Student: The target is the small ribosomal subunit protein bS20 from Desulforamulus reducens. What is its site like?

Tutor: It is mostly helical and rich in lysine and arginine, with a short loop. The structures are models, and whether a mutation strengthens, weakens or preserves binding is computed rather than measured.

Student: Here is the target sequence: MPNIKSAIKRVEITKARTIRNASIKSAVKTAIRRYEEALAKADKEVAETALRNAMVAVDKAVTKGVLHKNAAARKKSRLTKRFNKIAG

The starting binder is this antibody Fv: VH: QITLKESGPTLVKPTQTLTLTCSFSGFSLSPGGIGVGWIRQPPGKALEWLALIEDDDTTEHTTSLKTRLTISKDTSKNQVVLTMTNMDPVDTATYYCARLIDIDGEGYEVADIWGQGTTVTVSS VL: ELVLTQPPSVSAAPGQKVTISCSGSSSYVDFFSISWYQQLPGTAPKLLIYDDNQRPSGIPDRFSGSKSGTSATLGITGLQTGDEADYYCGTEDDYTLATVFGGGTELTVL

In silico complex, binder last:
Amino acid sequence: MPNIKSAIKRVEITKARTIRNASIKSAVKTAIRRYEEALAKADKEVAETALRNAMVAVDKAVTKGVLHKNAAARKKSRLTKRFNKIAG
Amino acid sequence: QITLKESGPTLVKPTQTLTLTCSFSGFSLSPGGIGVGWIRQPPGKALEWLALIEDDDTTEHTTSLKTRLTISKDTSKNQVVLTMTNMDPVDTATYYCARLIDIDGEGYEVADIWGQGTTVTVSS
Amino acid sequence: ELVLTQPPSVSAAPGQKVTISCSGSSSYVDFFSISWYQQLPGTAPKLLIYDDNQRPSGIPDRFSGSKSGTSATLGITGLQTGDEADYYCGTEDDYTLATVFGGGTELTVL
């Protein structure tokens, strides 16, 4: 027996999840962009804060299932390497 | 004006090592999202990404060819060099170098400017 | 390993619209941006669309991109015979962060 109420609920959940995932993706992109801007200005103190924020955003994306942990690890490694080049 | 140009041998024998040079102008490898990569295309077949190098010498290689590929750069000459060992006739392709752009930290997945390509034939 | 699947060929008459699909084998494709490349016969590929739906300078607005979930679509309106080319989608591999291209789609304008 089809459950029309259940089908409508699934569509609404899928929409909400899609919106949430887009928000998580946007937060990661914004955090990384701010970090890269600070690196370009050689602003070490702002870049260090922005790096920490980017790391948190990336880790959150993994926890929410929108980014694979291996992709996150490589992304964090790249961000850290760029920071250490300025800090060195 | 941004340009990239591939150079190297057009004919190699099986088992030989291929060395290709990408000479570029109009940009430098710089922190924050610019790299250079190599893509090949066998005759009549799809594009295949091979490798990239960033300004900090970070490299990535396609998994299937990782043991055969080396990528390096000479920033004083604006050059990137690809070396591929143990060439086989299946490696016959047009080889392109391209500028790679990292969009918002996703990786260097966007090739915004391509060289004209160089065709390499691997034959006895 | 991530696979991007495209139809091998599509065709339409001049002036019509076509769409070319690109489907990812992994749910993580939703997170990563899709790019599209045009390769005219005998030439190097040219970037057509990046970041799902952005056009580089010089690309006319009759080329459009969209993405929904793990599927992306290139749209071409007002087809011209000069649009006959191979079209490739590309994205980052969700496991290795290497670039992956689709198998390509041959567009014929009849």

Numbering runs sequentially along each chain. Binder residues carry HC or LC, for heavy or light chain, and unlabelled residues are the target's. Is the variant with HC Gly105→Pro and LC Asp30→Leu a weaker or stronger partner?

Tutor: Weaker, the prediction says. The HC Gly105 backbone hydrogen-bonds to Lys75, while LC Asp30 only grazes Asn21 and Lys25. Proline may distort that backbone, but the variant has no reliable pose to show it.

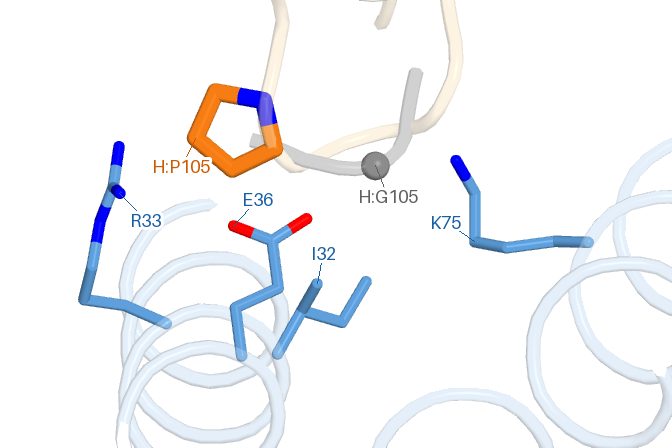
HC Gly105→Pro, with the old residue gray, the new one orange and target Ile32, Arg33, Glu36 and Lys75 blue. Dashes in these pictures mark polar contacts in a single prediction; a bond that most other predictions lack is treated as absent in the text.

Student: How do HC Gly33→Ser, LC Asp30→Arg and LC Thr96→Tyr affect affinity?

Tutor: Predicted affinity decreases. The original residues make little or no contact, and the variant cannot be placed with confidence, so contacts don't explain the loss.

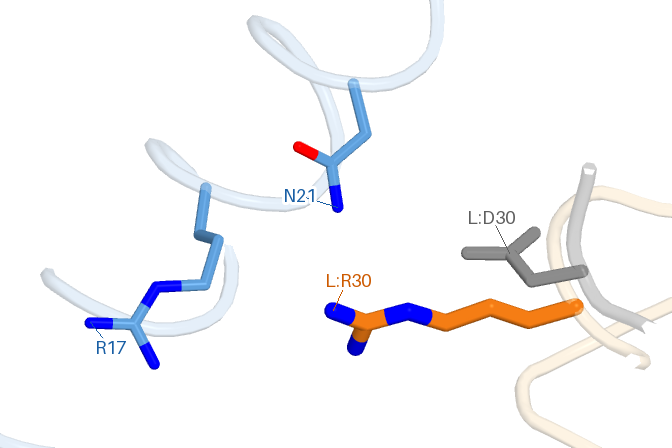
LC Asp30→Arg, overlaid on the earlier pose, with target Arg17 and Asn21.

Student: Do HC Asp56→Tyr, HC Gly107→Gln and LC Thr96→Trp improve recognition?

Tutor: No, modelled recognition worsens. HC Asp56 brushes Lys81 and Lys85, HC Gly107 brushes Lys75 and Arg78, and LC Thr96 has no steady partner. Removing an acid near lysines could hurt, though the new pose is uncertain.

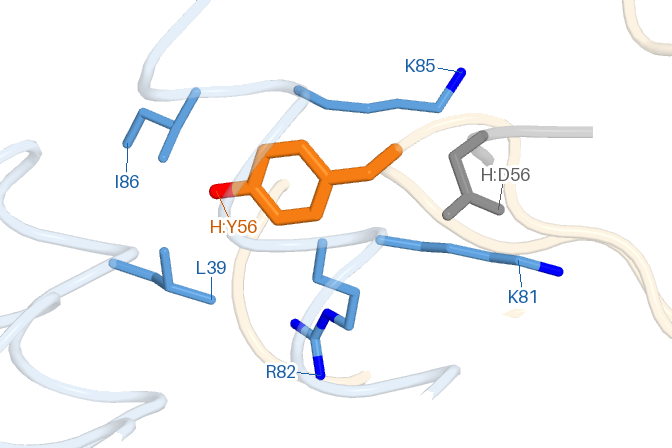
HC Asp56→Tyr with target Leu39, Lys81, Arg82, Lys85 and Ile86.

Student: Is LC Phe31→Gly with LC Leu97→Tyr a gain, a loss or neutral?

Tutor: A predicted loss. LC Phe31 lies against Lys25, Val28, Val66 and Leu67, and LC Leu97 against Ala71 and Arg74. No dependable pose emerges, but glycine would presumably leave the ring's largely hydrophobic patch uncovered.

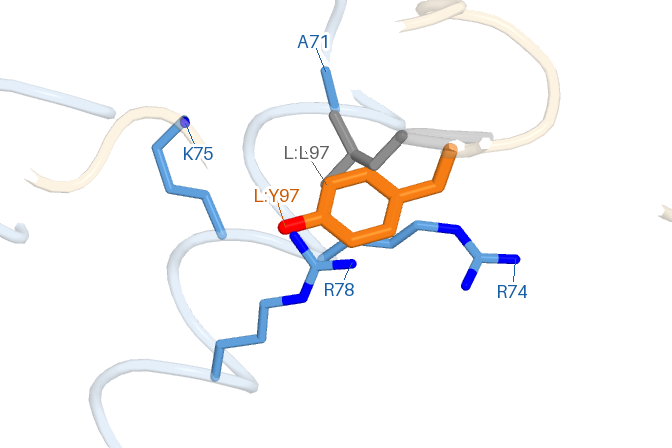
LC Leu97→Tyr, overlaid on the earlier pose, with target Ala71, Arg74, Lys75 and Arg78.

Student: Would you keep or drop HC Gly32→Tyr with LC Leu97→Phe?

Tutor: Either way; computed binding hardly shifts. The tyrosine rests on Arg82, which the glycine only skims, and the phenylalanine adds Asn70 to the leucine's contacts. HC Glu106 loses its backbone hydrogen bond to Lys75. The starting design remains the current lead.

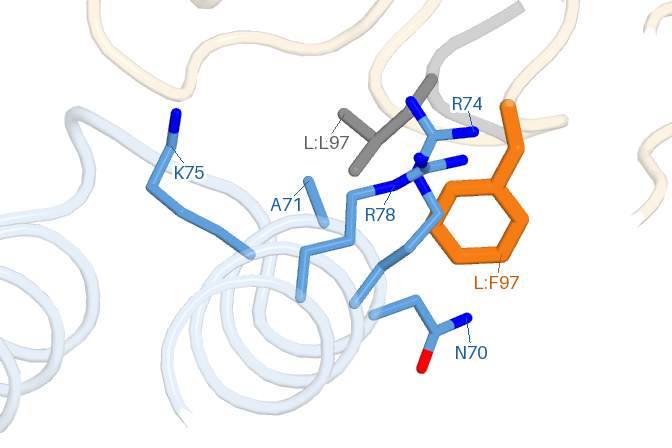
LC Leu97→Phe with target Asn70, Ala71, Arg74, Lys75 and Arg78.

Student: Would HC Glu54→Ala, HC Gly107→Asp and LC Phe31→Asp count as affinity-maturing?

Tutor: No, they erode predicted affinity. The step removes the HC Glu54 salt bridge to Arg78 and trades the well-packed LC Phe31 ring for a charge. Either could hurt, as could a side chain at HC 107, and there is no trustworthy pose to consult.

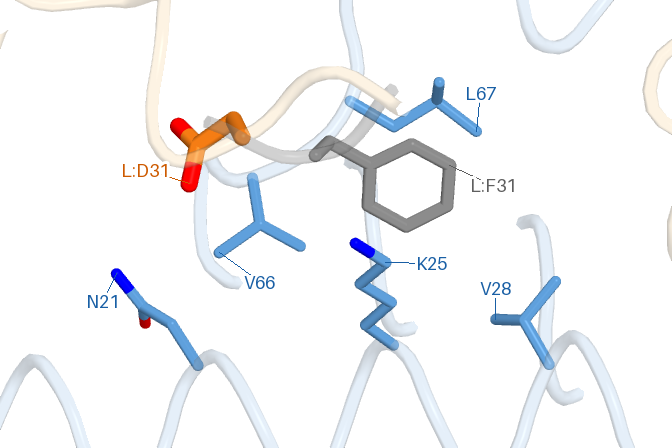
LC Phe31→Asp, overlaid on the earlier pose, with target Lys25, Val28, Val66 and Leu67.

Student: Do HC Gly33→Tyr, HC Asp56→Arg and LC Thr96→Tyr make a weaker or stronger partner?

Tutor: Weaker, it appears from the model. Arginine at HC 56 might be repelled by nearby Lys81 and Lys85, but the variant's contacts are unresolved.

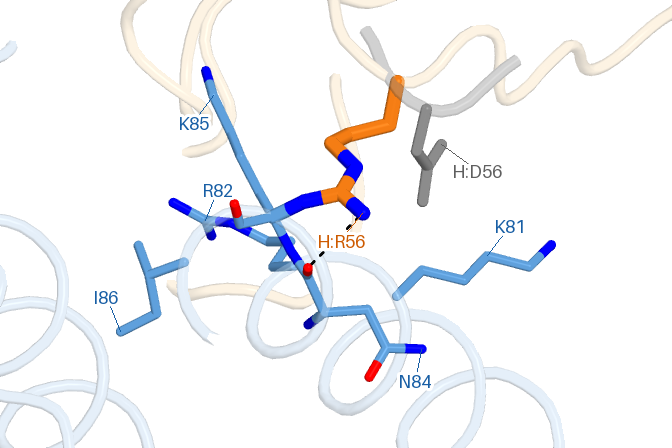
HC Asp56→Arg with target Lys81, Arg82, Asn84, Lys85 and Ile86.

Student: Evaluate the effect of HC Glu109→Asp alone.

Tutor: There is no discernible effect on predicted affinity. Neither acid touches the target steadily, although the HC Glu106 backbone bond to Lys75 drops out. The current lead is unchanged.

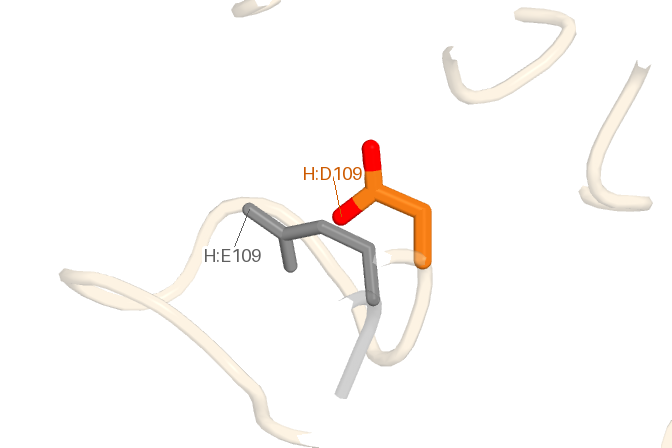
HC Glu109→Asp, with no target residue close enough to draw.

Student: Does LC Phe32→Gly improve recognition?

Tutor: Yes, predicted recognition improves greatly, making this the current lead. The phenylalanine leans on Leu67, whereas the glycine makes a backbone hydrogen bond to Lys25. LC Phe31 now also reaches Ile24 and Ala61, and LC Asp94 reaches Ala71, though HC Glu106 loses its bond to Lys75. Removing the bulky ring probably lets the light chain settle closer.

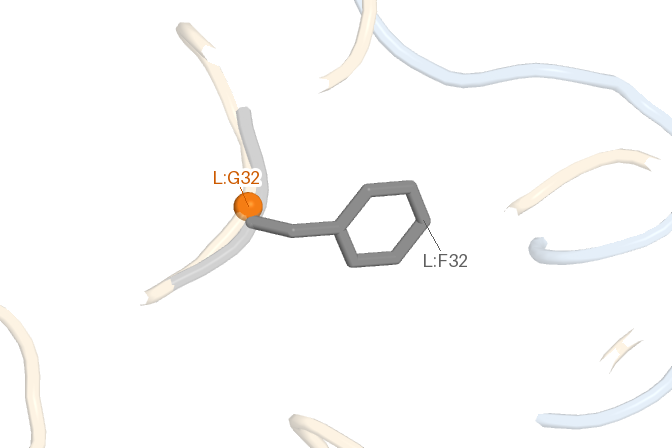
LC Phe32→Gly, with the old binder overlaid on the new pose and no target residue close enough to draw.

Student: How would you label HC Gly107→Asp, HC Asp112→Glu and LC Leu97→Ile?

Tutor: A large predicted loss. In the current lead, HC Gly107 grazes Arg78, HC Asp112 has no stable contact, and LC Leu97 fits against Asn70, Ala71 and Arg74. The variant finds no convincing pose. Every step replacing HC Gly107 so far fares worse, suggesting that the loop needs glycine, but none isolates it.

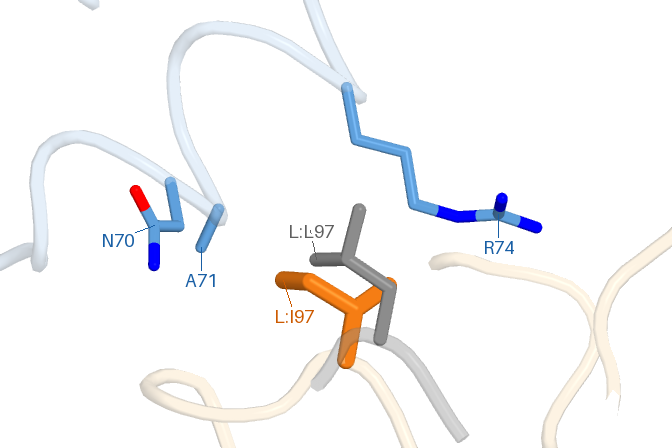
LC Leu97→Ile with target Asn70, Ala71 and Arg74.

Student: Would you keep HC Gly32→Leu with LC Asp94→Tyr?

Tutor: Drop it; modelled binding suffers badly. HC Gly32 has no steady partner, while LC Asp94 sits against His68 and Ala71. Tyrosine may crowd that spot, a tentative reading without a reliable pose.

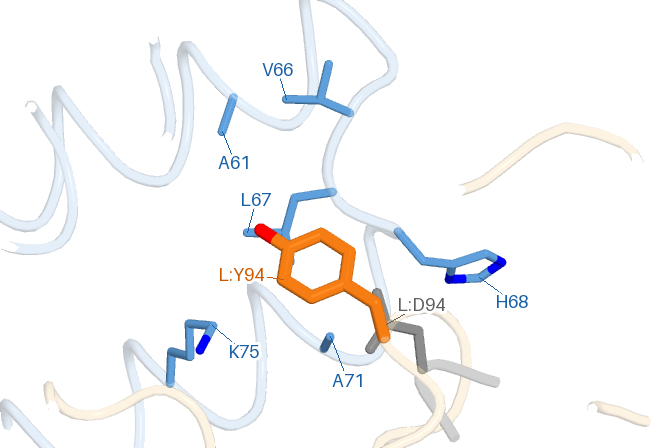
LC Asp94→Tyr, overlaid on the earlier pose, with target Leu67, His68, Ala71 and Lys75.

Student: Do HC Gly33→Arg, HC Asp104→Pro and LC Asp94→Glu mature affinity?

Tutor: No, they erode computed affinity. The new arginine puts a positive charge against Arg82. Proline gives up the aspartate's packing on Lys29 and its salt bridge to target Arg33, and neighbouring HC Gly105 loses its bond to Lys75. LC Glu94 only skims His68 and Ala71. Gains elsewhere, including a bridge from HC Asp102 to Arg78, apparently don't compensate.

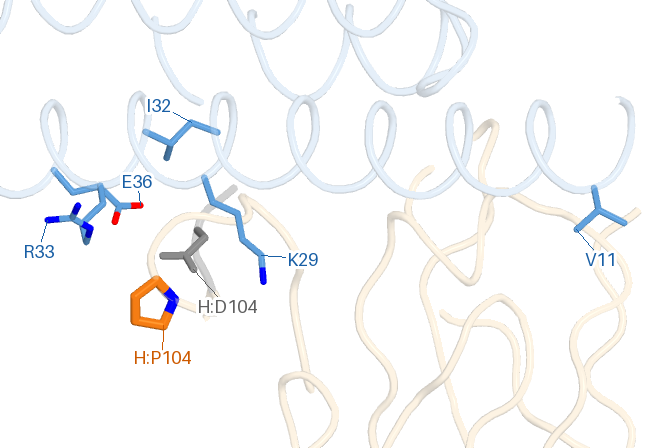
HC Asp104→Pro with target Lys29, Ile32, Arg33 and Glu36.

Student: Is the variant with HC Gly33→Ile, HC Thr58→Asp and HC Glu60→Lys weaker or stronger?

Tutor: Stronger, by prediction, and it becomes the current lead. Isoleucine packs against Arg82, and HC 58 turns a hydrogen bond with Lys81 into a salt bridge. HC 60 trades its bridge to Arg74 for packing between like charges, but HC Glu54 picks up bridges to Arg74 and Lys81. The gains seem to outweigh that repulsion and the lost bridges to Lys85 and target Arg33, though no single mutation can take the credit.

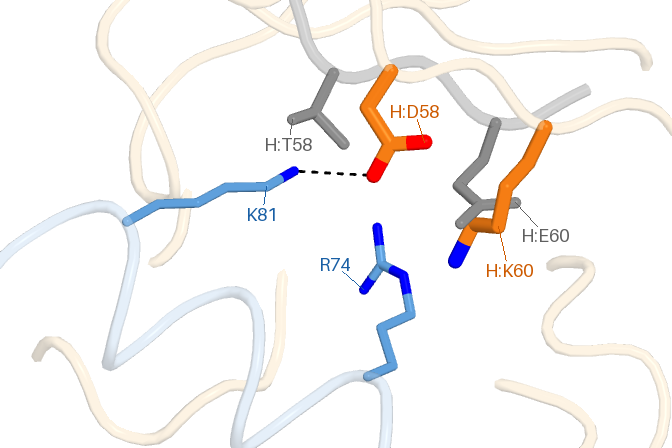
HC Thr58→Asp and HC Glu60→Lys with target Arg74 and Lys81.

Student: What do HC Lys60→Tyr and HC Glu109→Asp do to affinity?

Tutor: Predicted affinity increases, so both join the current lead. Tyrosine keeps the packing on Arg74 without the like charge, and LC Leu97 gains a backbone hydrogen bond to that arginine. HC Glu109 by now bridges Arg74 and Arg78, and aspartate keeps only the Arg78 bridge. Relief of repulsion is a plausible cause, but the aspartate may contribute, since its earlier neutral result comes from a different setting.

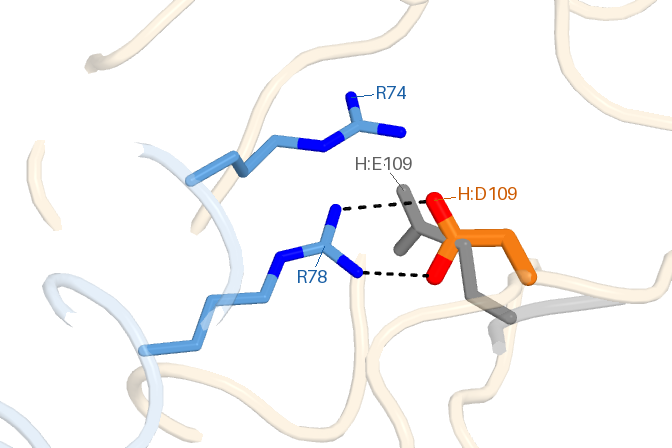
HC Glu109→Asp with target Arg74 and Arg78.

Student: Do HC Ser30→Asp and LC Tyr95→Val confer better recognition?

Tutor: No, modelled recognition is about the same, and the current lead stays. The aspartate turns a glancing contact with Lys85 into a salt bridge, without evident benefit. Valine preserves the packing on His68 and the backbone bond to Asn70.

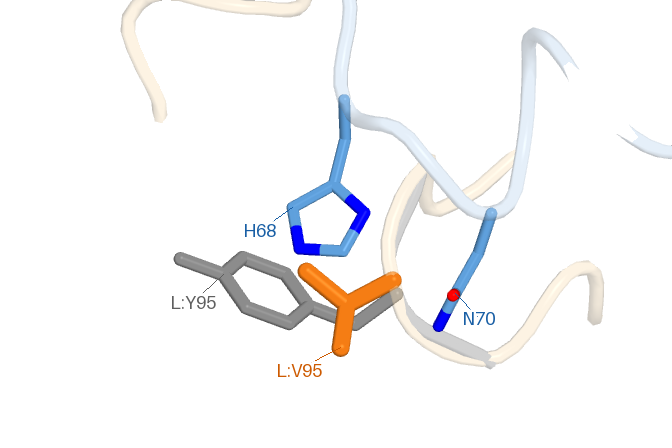
LC Tyr95→Val with target His68 and Asn70.

Student: Are HC Asp58→Tyr, HC Tyr60→His and LC Tyr28→Trp a gain, a loss or neutral?

Tutor: A large computed loss. HC 58 forfeits its bridge to Lys81, HC 60 its hold on Arg74, and HC Glu106 its bridge to Lys29. Tryptophan adds Gly65 to the contacts with Val66, Leu67 and His68, but LC Phe31 slips off Ile24. These losses probably outweigh the new bridges to Arg74 from HC Glu54 and HC Asp109.

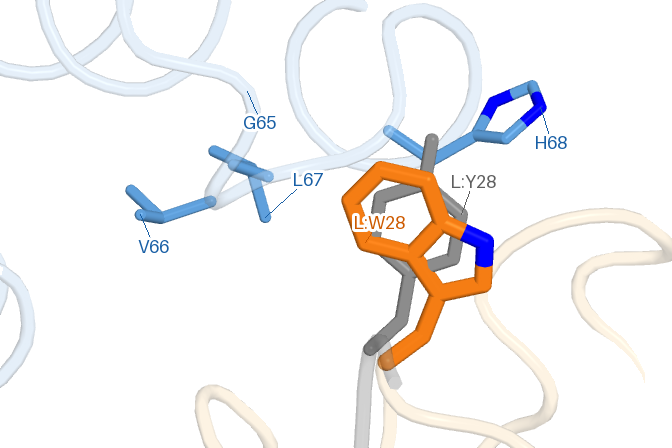
LC Tyr28→Trp with target Gly65, Val66, Leu67 and His68.

Student: Would you keep or drop LC Tyr95→Arg?

Tutor: Either way; expected binding barely moves, so the current lead keeps tyrosine. Arginine, like tyrosine and valine, touches His68 and bonds to Asn70 through the backbone, which suggests that the side chain's identity matters little here.

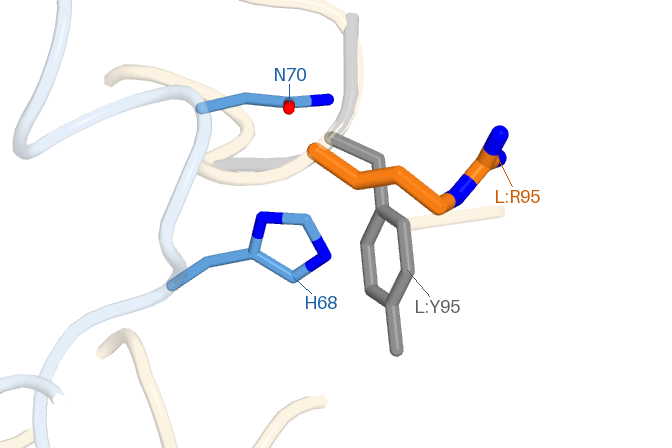
LC Tyr95→Arg with target His68 and Asn70.

Student: Is HC Asp102→Gln an affinity-maturing change?

Tutor: No, predicted affinity stays flat, and it isn't carried forward. Glutamine rests on Arg78, which the aspartate only brushes, but HC Tyr108 lets go of Lys75 and HC Glu106 of target Ile32. The effects may cancel.

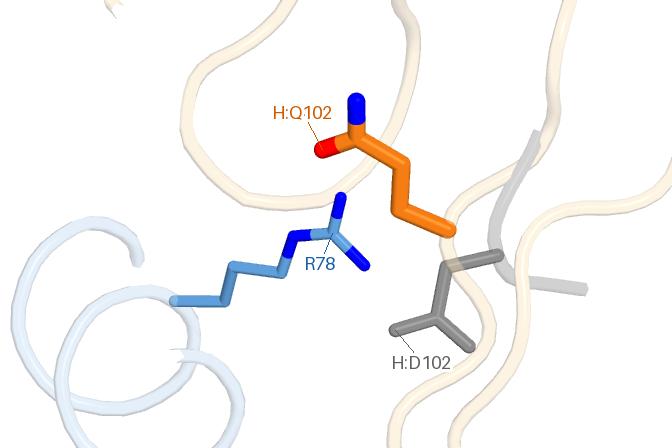
HC Asp102→Gln with target Arg78.

Student: Which design ranks best overall?

Tutor: The one carrying LC Phe32→Gly, HC Gly33→Ile, HC Thr58→Asp, HC Glu60→Tyr and HC Glu109→Asp, which is predicted to bind far better than the start. Its sequence is: VH: QITLKESGPTLVKPTQTLTLTCSFSGFSLSPGIIGVGWIRQPPGKALEWLALIEDDDDTYHTTSLKTRLTISKDTSKNQVVLTMTNMDPVDTATYYCARLIDIDGEGYDVADIWGQGTTVTVSS VL: ELVLTQPPSVSAAPGQKVTISCSGSSSYVDFGSISWYQQLPGTAPKLLIYDDNQRPSGIPDRFSGSKSGTSATLGITGLQTGDEADYYCGTEDDYTLATVFGGGTELTVL

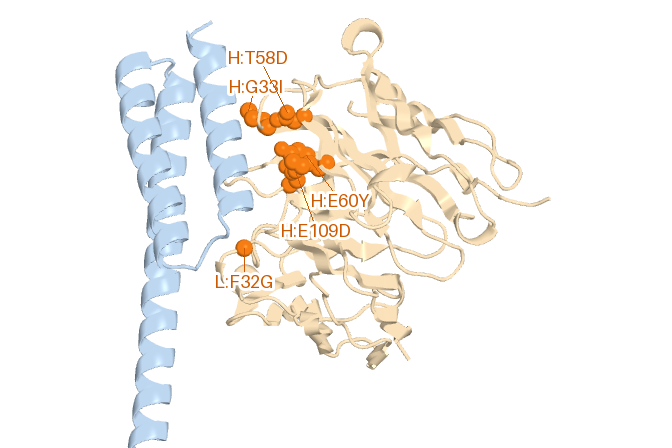
The whole final complex, with the target pale blue, the binder pale orange and the side chains that differ from the start as orange spheres.

Student: So what does this target want from a binder?

Tutor: The predictions favor acids facing its basic helices. HC Glu54, HC Asp56 and HC Asp58 meet Lys81, and HC Glu54 and HC Asp109 meet Arg78. LC Glu92 pairs with Arg74, HC Glu106 and LC Asp51 with Lys29, and LC Asp52 with Lys25.

They also favor aromatic rings, LC Tyr28 and LC Phe31, on the hydrophobic patch around Val66 and Leu67, with glycine at LC 32, the only gain traced to a single mutation. Uncharged side chains cover the arginines: HC Ile33 on Arg82, and HC Tyr60 and LC Leu97 on Arg74. LC 95 tolerates variety.

The warnings are less certain where they rest on combined mutations, but the predictions disfavor proline at HC 104 or HC 105, arginine at HC 33 or HC 56, replacing HC Gly107 or LC Phe31, and bulk at LC 32 or LC 94.